# Design review: a minibinder against a bacterial DUF6036 domain-containing protein

Target, a bacterial DUF6036 domain-containing protein: MKLIQDLREFIELLNSENVQYLVIGGWAYNRYAEPRITGDIDFFINGSAESEILIREVLEKFGFGDVLPPKDRSLFNKKILMLGKPPNRIDLITQIDGVTFDEAWKNREKGELDGLPVYFISVQDLLKNKKAAGRDKDLLDIKMLNRIYSFGGSDL

Starting binder, 67 residues: MRTVYVPDLDIEVEVDEDGYADDFDLDGDDADAVFSLDEDDEVAAYVLFVDDEDVVRDFLERARRRR

The two are predicted to dock like this:
């Protein structure tokens, strides 16, 4: 998967600041299945106060310092933080269906995007998330992932 | 307070002098945001705070198609 320069810089900052994050959603699906068209990148992040300190540092270094709310207002009062630098957008998500961050972090898979090291949600936790979410596209993704990670031609 | 246009969201938002918008409606979600403006008073960057991923993503997909 090829990365645009802004997204590469963001991931490099996440890594250098030691942020706990997981690639989830369509970009994670594409790691485990045949690639398909997907939207913006989604990062599942730890919603702790410690993580917020690191995320603020990343955002300041990424050029978002002027759009950070005052420090007495948490970045994580809502589940989703969307970073917009038109036309590009990045999603930071602190809660997803079916999986806690601590559980997903424990099960994390090390991989890469365009040669850049990243952490992915595991296929097992991706399946839990899609099953809990239950959207029409998630049902199709579940069927595909089960076919790929089954025993291949077995009597399942 | 001033009104700014956000091209990639195709909306107008009222912001205070620090660029903050609070409790505005984004397709049924109560959103918060902080906007940065460039020298031409156009949006250079923003952070958007939302809870409903599906509602907001459907809204953003419709806005992207209108472009």
């Amino acid at each position: 998967m090829k990365l645009i320069q802004d997204l590469r810089e963001f991931i490099e900052l996440l890594n250098s600041e030691n942020v706990q994050y997981l690639v989830i959603g369509g970009w994670a699906y594409n790691r485990y299945a045949e690639p398909r068209i997907t939207g913006d990148i989604d990062f599942f992040i730890n919603g702790s106060a410690e993580s917020e300190i690191l995320i603020r540092e990343v955002l300041e270094k990424f050029g978002f310092g002027d759009v950070l709310p005052p420090k007495d207002r948490s970045l994580f009062n809502k589940k989703i933080l969307m970073l917009g630098k038109p036309p590009n957008r990045i999603d930071l998500i602190t809660q997803i269906d079916g999986v806690t961050f601590d559980e997903a972090w424990k099960n994390r898979e090390k991989g890469e995007l365009d040669g850049l090291p990243v952490y992915f949600i595991s296929v097992q936790d991706l399946l839990k998330n899609k099953k809990a979410a239950g959207r029409d596209k998630d049902l199709l993704d579940i069927k595909m992932l089960n076919r790929i990670y089954s025993f291949g031609g077995s009597d399942l | 307070m001033r009104t700014v246009y956000v091209p990639d969201l195709d909306i107008e938002v009222e912001v205070d002098e620090d660029g903050y918008a609070d409790d505005f409606d984004l397709d049924g979600d109560d959103a918060d945001a902080v906007f940065s403006l460039d020298e031409d008073d156009e949006v250079a960057a923003y952070v958007l705070f939302v809870d409903d991923e599906d509602v907001v993503r459907d809204f953003l997909e419709r806005a992207r198609r209108r472009r």

The site centred on the target's Lys79–Gly84 strand, which paired with the binder's fifth strand through backbone hydrogen bonds at binder Tyr46, Leu48 and Val50. On one side, the binder met a largely hydrophobic target patch including Val67, Pro69 and Leu81. On the other, its helix lay over target Ile80 and Met82, near the charged Asp42, Arg89, Asp91 and Arg135.

All structures and binding outcomes here were computed, and none was measured in an assay. Each variant was built on and compared with the best design so far, called the template. Replacements always refer to the binder.

## D51Y+R64F

Binder Asp51 packed on target Lys78 and hydrogen-bonded to the Lys79 backbone, while binder Arg64 sat near the like-charged target Arg89. With D51Y+R64F, the binder was predicted to bind less avidly. Phe64 found target Gly39 and Asp40, and Tyr51 still rested on Lys78, but the bond to Lys79 was gone. Losing that anchor at the strand's end may have outweighed any relief of repulsion.

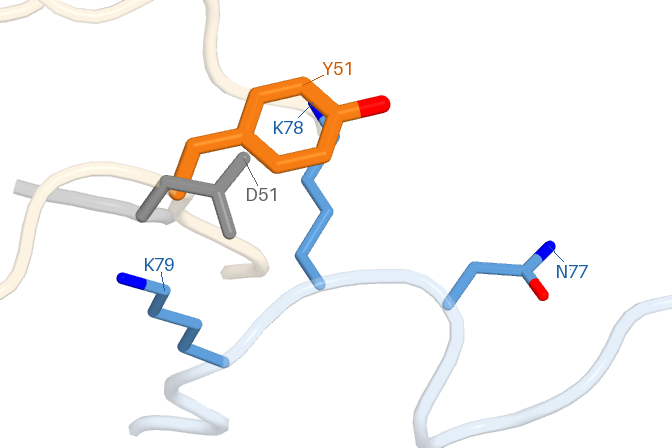
D51Y is shown with target Asn77, Lys78 and Lys79, with the old side chain gray, the new one orange and target residues blue. In every panel, a dashed line is a polar contact in that particular model; the text counts only contacts that most of the models share.

## D32M+S36I

On the binder's fourth strand, Asp32 grazed target Lys78, and Ser36 grazed target Asp66 and Val67. Predicted affinity fell with both replaced. Ile36 packed on Val67, while Met32 only brushed target Arg73. Hydrophobic side chains may have been a poor match for these charged margins of the site.

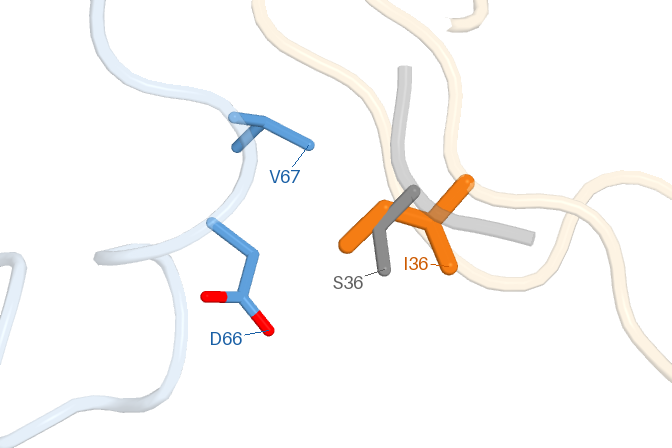
S36I is shown with target Asp66 and Val67.

## F35Q+R57L

Binder Phe35 had only slight contact with target Val67, whereas Arg57, on the binder's helix, formed salt bridges with target Asp42 and Asp91. The variant's computed affinity decreased sharply, and it could not be placed on the target with confidence. Leucine cannot form those bridges, but Phe35 may also have supported the binder's own fold, and this variant could not separate the two effects.

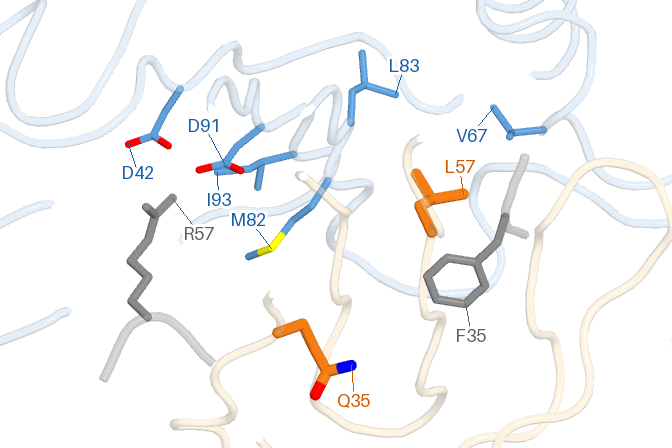
R57L and F35Q are shown on the template's pose, with target Asp42, Val67, Met82 and Asp91.

## D32Q+V50D

Binder Asp32 lay at the fringe of target Lys78. Binder Val50 paired with the backbone of target Lys79 and Ile80 and packed on Ile80. The modelled complex appeared less stable than the template's. Gln32 packed on Lys78, and Asp50 kept the pairing but lost the packing. Aspartate favors strands less than valine does and suits a hydrophobic neighbor poorly, which may explain the decline.

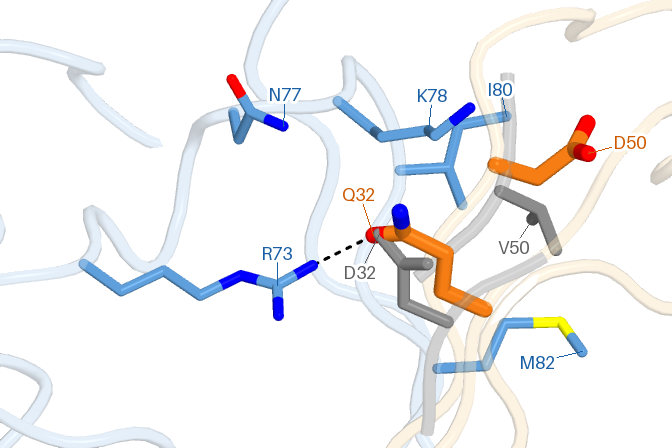
V50D and D32Q are shown with target Lys78, Ile80 and Met82.

## A45H+R64A

Binder Ala45, on the pairing strand, barely reached target Phe64, Val67 and Gly84, and binder Arg64 still faced target Arg89. Predicted binding went up, and this variant became the template.

His45 packed on Phe64 and Val67 and hydrogen-bonded to target Asp66 and the Gly63 backbone. Binder Ser36 also gained a bond to Asp66, while Ala64 made no lasting contact. Histidine's polar ring plausibly suited this boundary between greasy and polar surface, though removing the charge repulsion may have contributed.

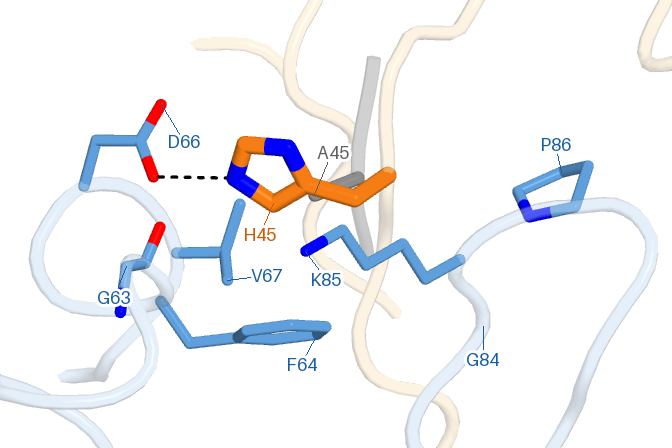
A45H is shown with target Gly63, Phe64, Asp66 and Val67.

## V50T+D51E

Binder Val50 and Asp51 held the end of the strand pairing, against target Lys78, Lys79 and Ile80. The predicted effect of replacing them was neutral, and the template was kept. Thr50 preserved the pairing without packing on Ile80, and Glu51 retained the Lys79 backbone bond and packed on both lysines. Threonine's β-branching probably suited the strand, and the packing on Ile80 looked dispensable in this combination.

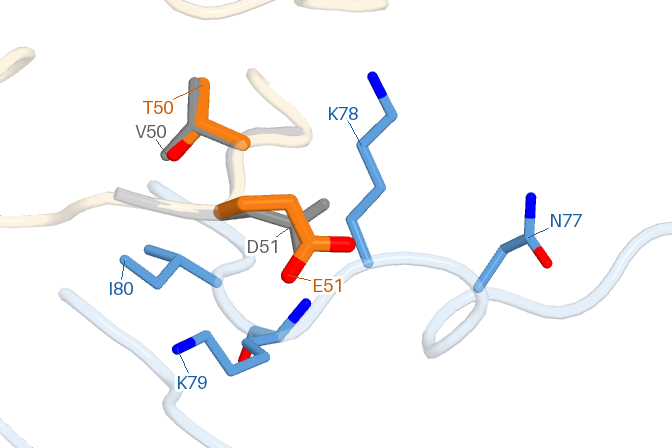
D51E and V50T are shown with target Lys78, Lys79 and Ile80.

## F49L+D51F

Binder Phe49 lay among target Pro69, Leu75, Lys78 and Leu81, with binder Asp51 bonded to the target's Lys79 backbone. With F49L+D51F, the binder was expected to bind less avidly. Leu49 no longer reached Pro69 or Leu75, and Phe51, like tyrosine before it, lost the Lys79 bond. Either an underfilled pocket or the missing anchor could have been responsible, and new salt bridges from binder Asp23 and Asp32 to Lys78 did not compensate.

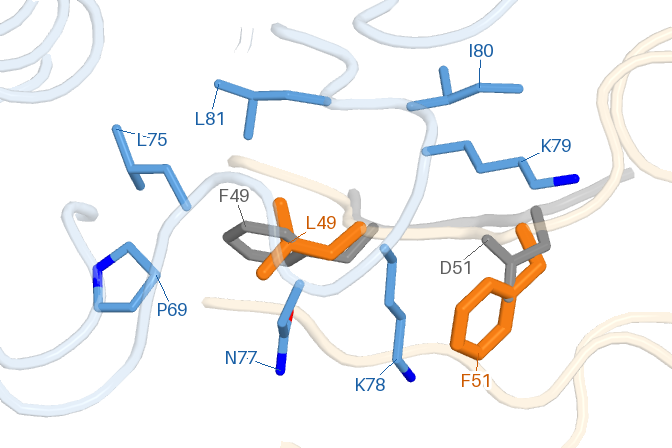
F49L and D51F are shown with target Pro69, Leu75, Lys78, Lys79 and Leu81.

## A31L+V34A

Binder Ala31 skimmed target Lys78, and binder Val34 packed on target Val67. Predicted affinity dropped. Leu31 found no stable partner, Ala34 still touched Val67, and binder Asp30 lost its backbone bond to Lys78. The smaller side chain at 34 may have covered Val67 less well, or the pair may have unsettled the fourth strand.

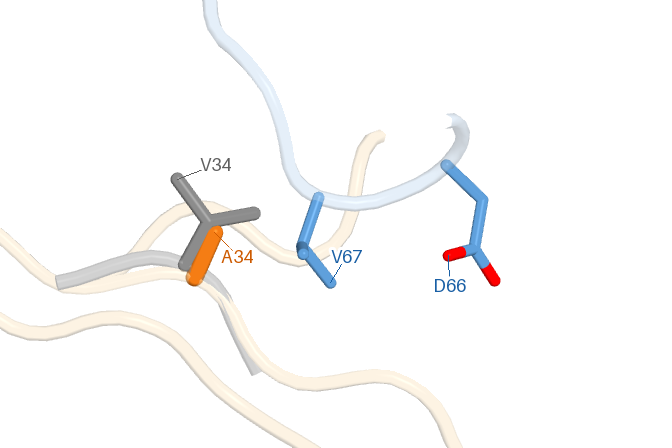
V34A is shown with target Asp66 and Val67.

## A44G+E53L

Binder Ala44 lightly touched target Lys85 and Pro86. Glu53, on the binder's helix, packed on target Ile80 but lay close to the like-charged Asp42. The variant's computed affinity increased, and it became the template. Gly44 had no consistent target contact, and Leu53 kept the packing on Ile80. Removing an acid from beside Asp42 while offering Ile80 a hydrophobic partner was the likelier cause, although neither replacement was tested alone.

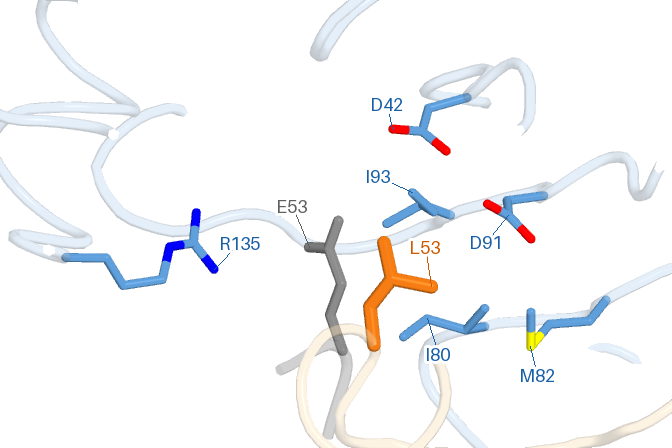
E53L is shown with target Asp42, Ile80, Met82 and Asp91.

## D30E+F35D

Binder Asp30 made a backbone hydrogen bond to target Lys78, and binder Phe35 just reached target Val67. The modelled complex appeared far less stable than the template's, and no reliable pose emerged. D30E was a conservative change, so suspicion fell on Phe35. Its slight target contact could not explain such a loss, but a charge there might have disrupted the binder's own packing.

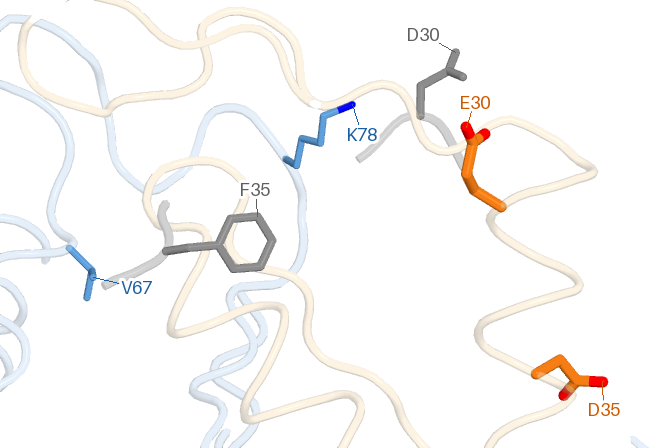
D30E and F35D are shown on the template's pose, with target Val67 and Lys78.

## Y46M+L53Y

Binder Tyr46 paired with and packed on target Gly84, while binder Leu53 rested on target Ile80. Predicted binding went down. Tyr53 hydrogen-bonded to target Asp42 and Asp91 and packed on Ile80, Met82 and Ile93. However, Met46 lost the pairing with Gly84, binder Leu48 lost its packing on Met82, and binder Arg57 lost its bridge to Asp42. The added helix contacts apparently did not make up for a loosened strand.

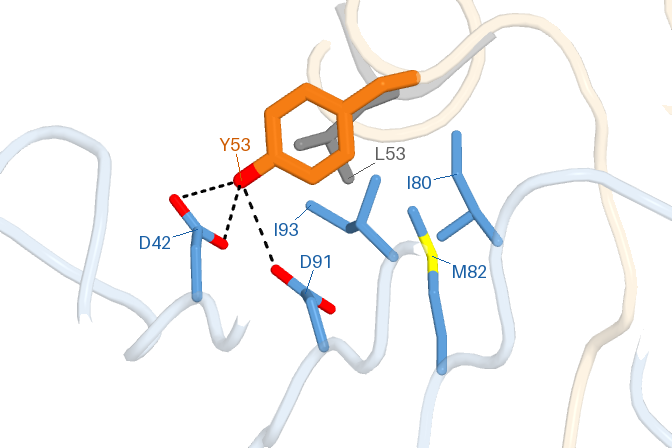
L53Y is shown with target Asp42, Ile80, Met82, Asp91 and Ile93.

## S36E+L48W

Binder Ser36 hydrogen-bonded to target Asp66, and binder Leu48 paired with and packed on target Met82. The predicted effect on binding was unfavorable. Trp48 kept both interactions, but Glu36 put a negative charge beside Asp66, and binder His45 lost its hold on Asp66 and Val67. Repulsion was a plausible cause, though tryptophan's bulk could not be excluded.

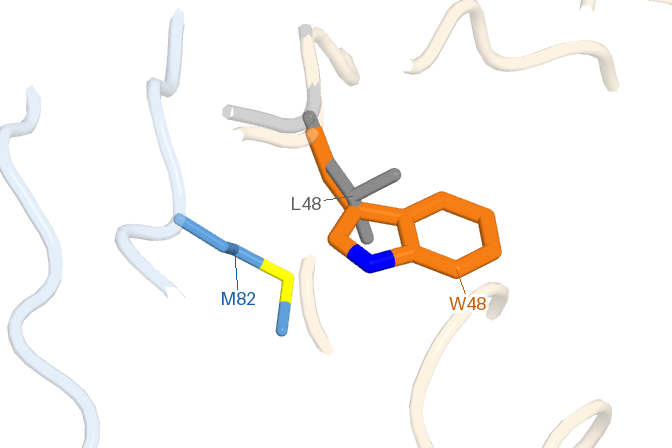
L48W is shown with target Met82.

## D30M+R57M

Binder Asp30 bonded through its backbone to target Lys78, and binder Arg57 bridged target Asp42 and Asp91. With D30M+R57M, the binder was predicted to bind much as before, and the template stood. Met30 kept the backbone bond, which needs no particular side chain. Met57 gave up the salt bridges and only brushed target Asp40, Met82 and Arg89. The bridges thus seemed dispensable here, pointing toward Phe35 as the source of the F35Q+R57L result.

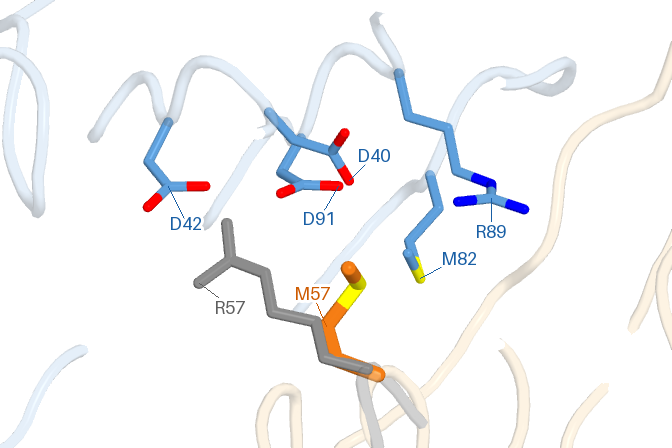
R57M is shown with target Asp40, Asp42, Met82, Arg89 and Asp91.

## V47F+L48I

Binder Val47 packed on target Phe64, Val67, Leu81 and Leu83, and binder Leu48 lay against target Met82. Predicted affinity fell. Phe47 reached further, to target Leu59, Leu68 and Pro69, but binder Phe49 lost its own contact with Pro69. Ile48 kept leucine's interactions. The larger ring may have crowded the patch, although a cost from branching at 48 remained possible.

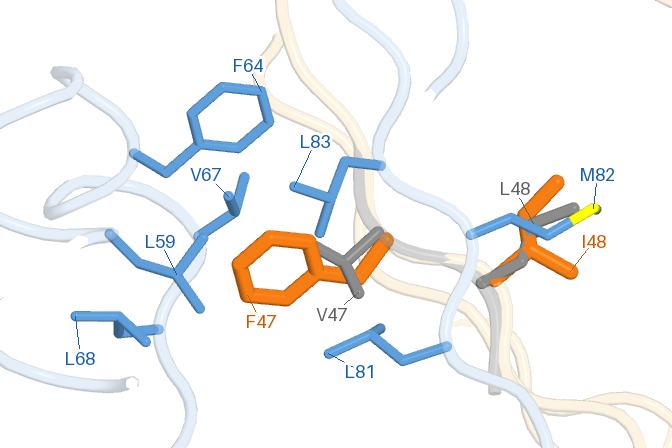
V47F and L48I are shown with target Leu59, Phe64, Val67, Leu68, Leu81, Met82 and Leu83.

## F35M+D51Y

Binder Phe35 was marginal to target Val67, and binder Asp51 contacted target Lys78 and the Lys79 backbone. The variant's computed affinity decreased steeply, leaving no trustworthy pose. D51Y had earlier appeared in a variant that kept its pose, whereas every variant replacing Phe35 lost it. Even hydrophobic methionine seemed insufficient, suggesting a structural role for the ring that target contacts did not reveal.

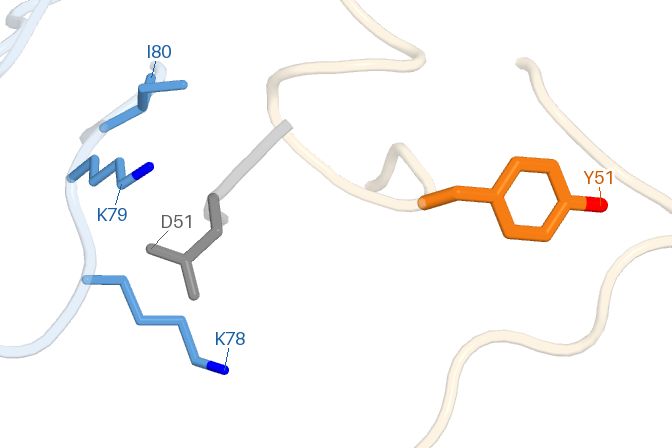
D51Y is shown on the template's pose, with target Lys78, Lys79 and Ile80.

## V47I+D54E

Binder Val47 sat in the patch formed by target Phe64, Val67, Leu81 and Leu83. Asp54, on the binder's helix, packed on and formed a salt bridge with target Arg135. The modelled complex appeared more stable, and this variant became the template. Ile47 kept the same partners, perhaps filling the space more snugly while staying β-branched. The longer Glu54 still packed on Arg135 but bridged to target Lys137 instead. Either replacement could have supplied the gain.

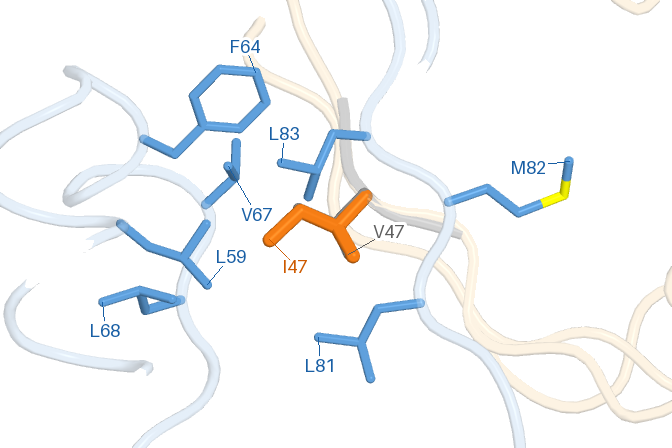
V47I is shown with target Phe64, Val67, Leu81 and Leu83.

## D22E+R57D

Binder Asp22 formed a salt bridge with target Arg73, and binder Arg57 now bridged target Asp40, Asp42 and Asp91. Predicted binding went down. Glu22 kept its bridge. Asp57 paired with target Arg89 but sat near the like-charged Asp40, and binder Leu60 lost its packing on Met82. Since neutral methionine had been tolerated at 57, an acid facing this acidic cluster was the probable liability.

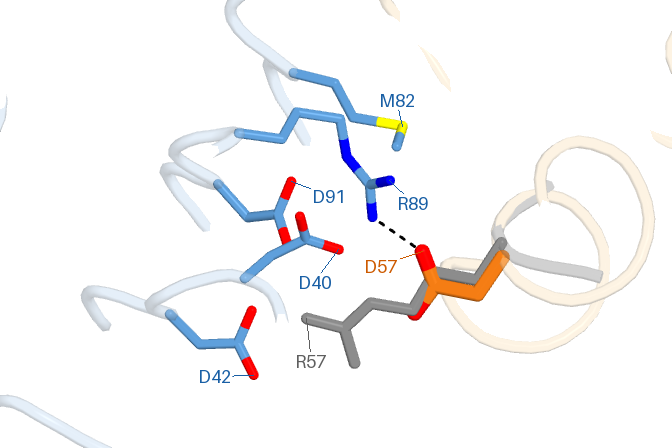
R57D is shown with target Asp40, Asp42, Arg89 and Asp91.

## The final design

The best design carried A44G+A45H+V47I+E53L+D54E+R64A. It was predicted to bind far better than the starting binder, with a confidently modelled interface.

Final binder: MRTVYVPDLDIEVEVDEDGYADDFDLDGDDADAVFSLDEDDEVGHYILFVDDLEVVRDFLERAARRR

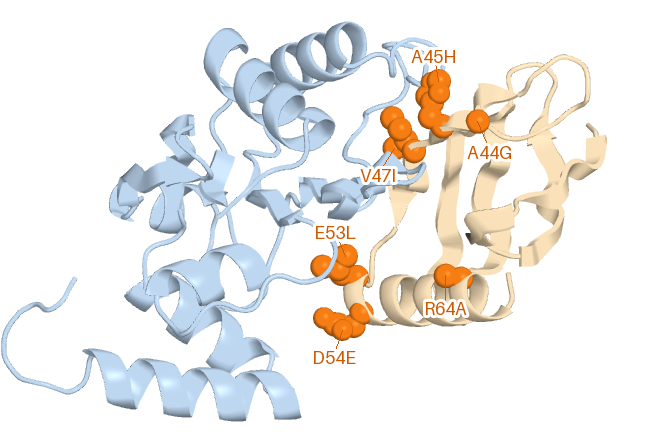
The whole final complex is shown with the target pale blue, the binder pale orange and the side chains that differ from the start as orange spheres.

## What this target wants from a binder

Because replacements came in pairs, preferences at single positions remained inferences. The predictions favored an intact strand pairing from binder positions 46, 48 and 50 to the target's Lys79–Gly84 strand, with Tyr46, Leu48 and a β-branched residue at 50. An acid at 51 preserved the bond to the target's Lys79 backbone, which aromatic residues lost.

Against the target's hydrophobic patch, they favored a mid-sized aliphatic side chain such as isoleucine at binder position 47, phenylalanine at 49 and valine at 34. At the patch's polar rim, His45 and Ser36 supplied hydrogen bonds to target Asp66.

On the binder's helix, they favored leucine at 53 over target Ile80, glutamate at 54 toward target Arg135 and Lys137, and alanine over arginine at 64, near target Arg89. Arginine at 57 complemented the target's acidic cluster, though methionine was tolerated.

The predictions argued against acids at binder positions 36, 50, 53 and 57, and against larger aromatic rings at 47, 48 or 53, even where these added contacts. Above all, they favored keeping binder Phe35, which hardly touched the target but was replaced in every variant that lost its pose.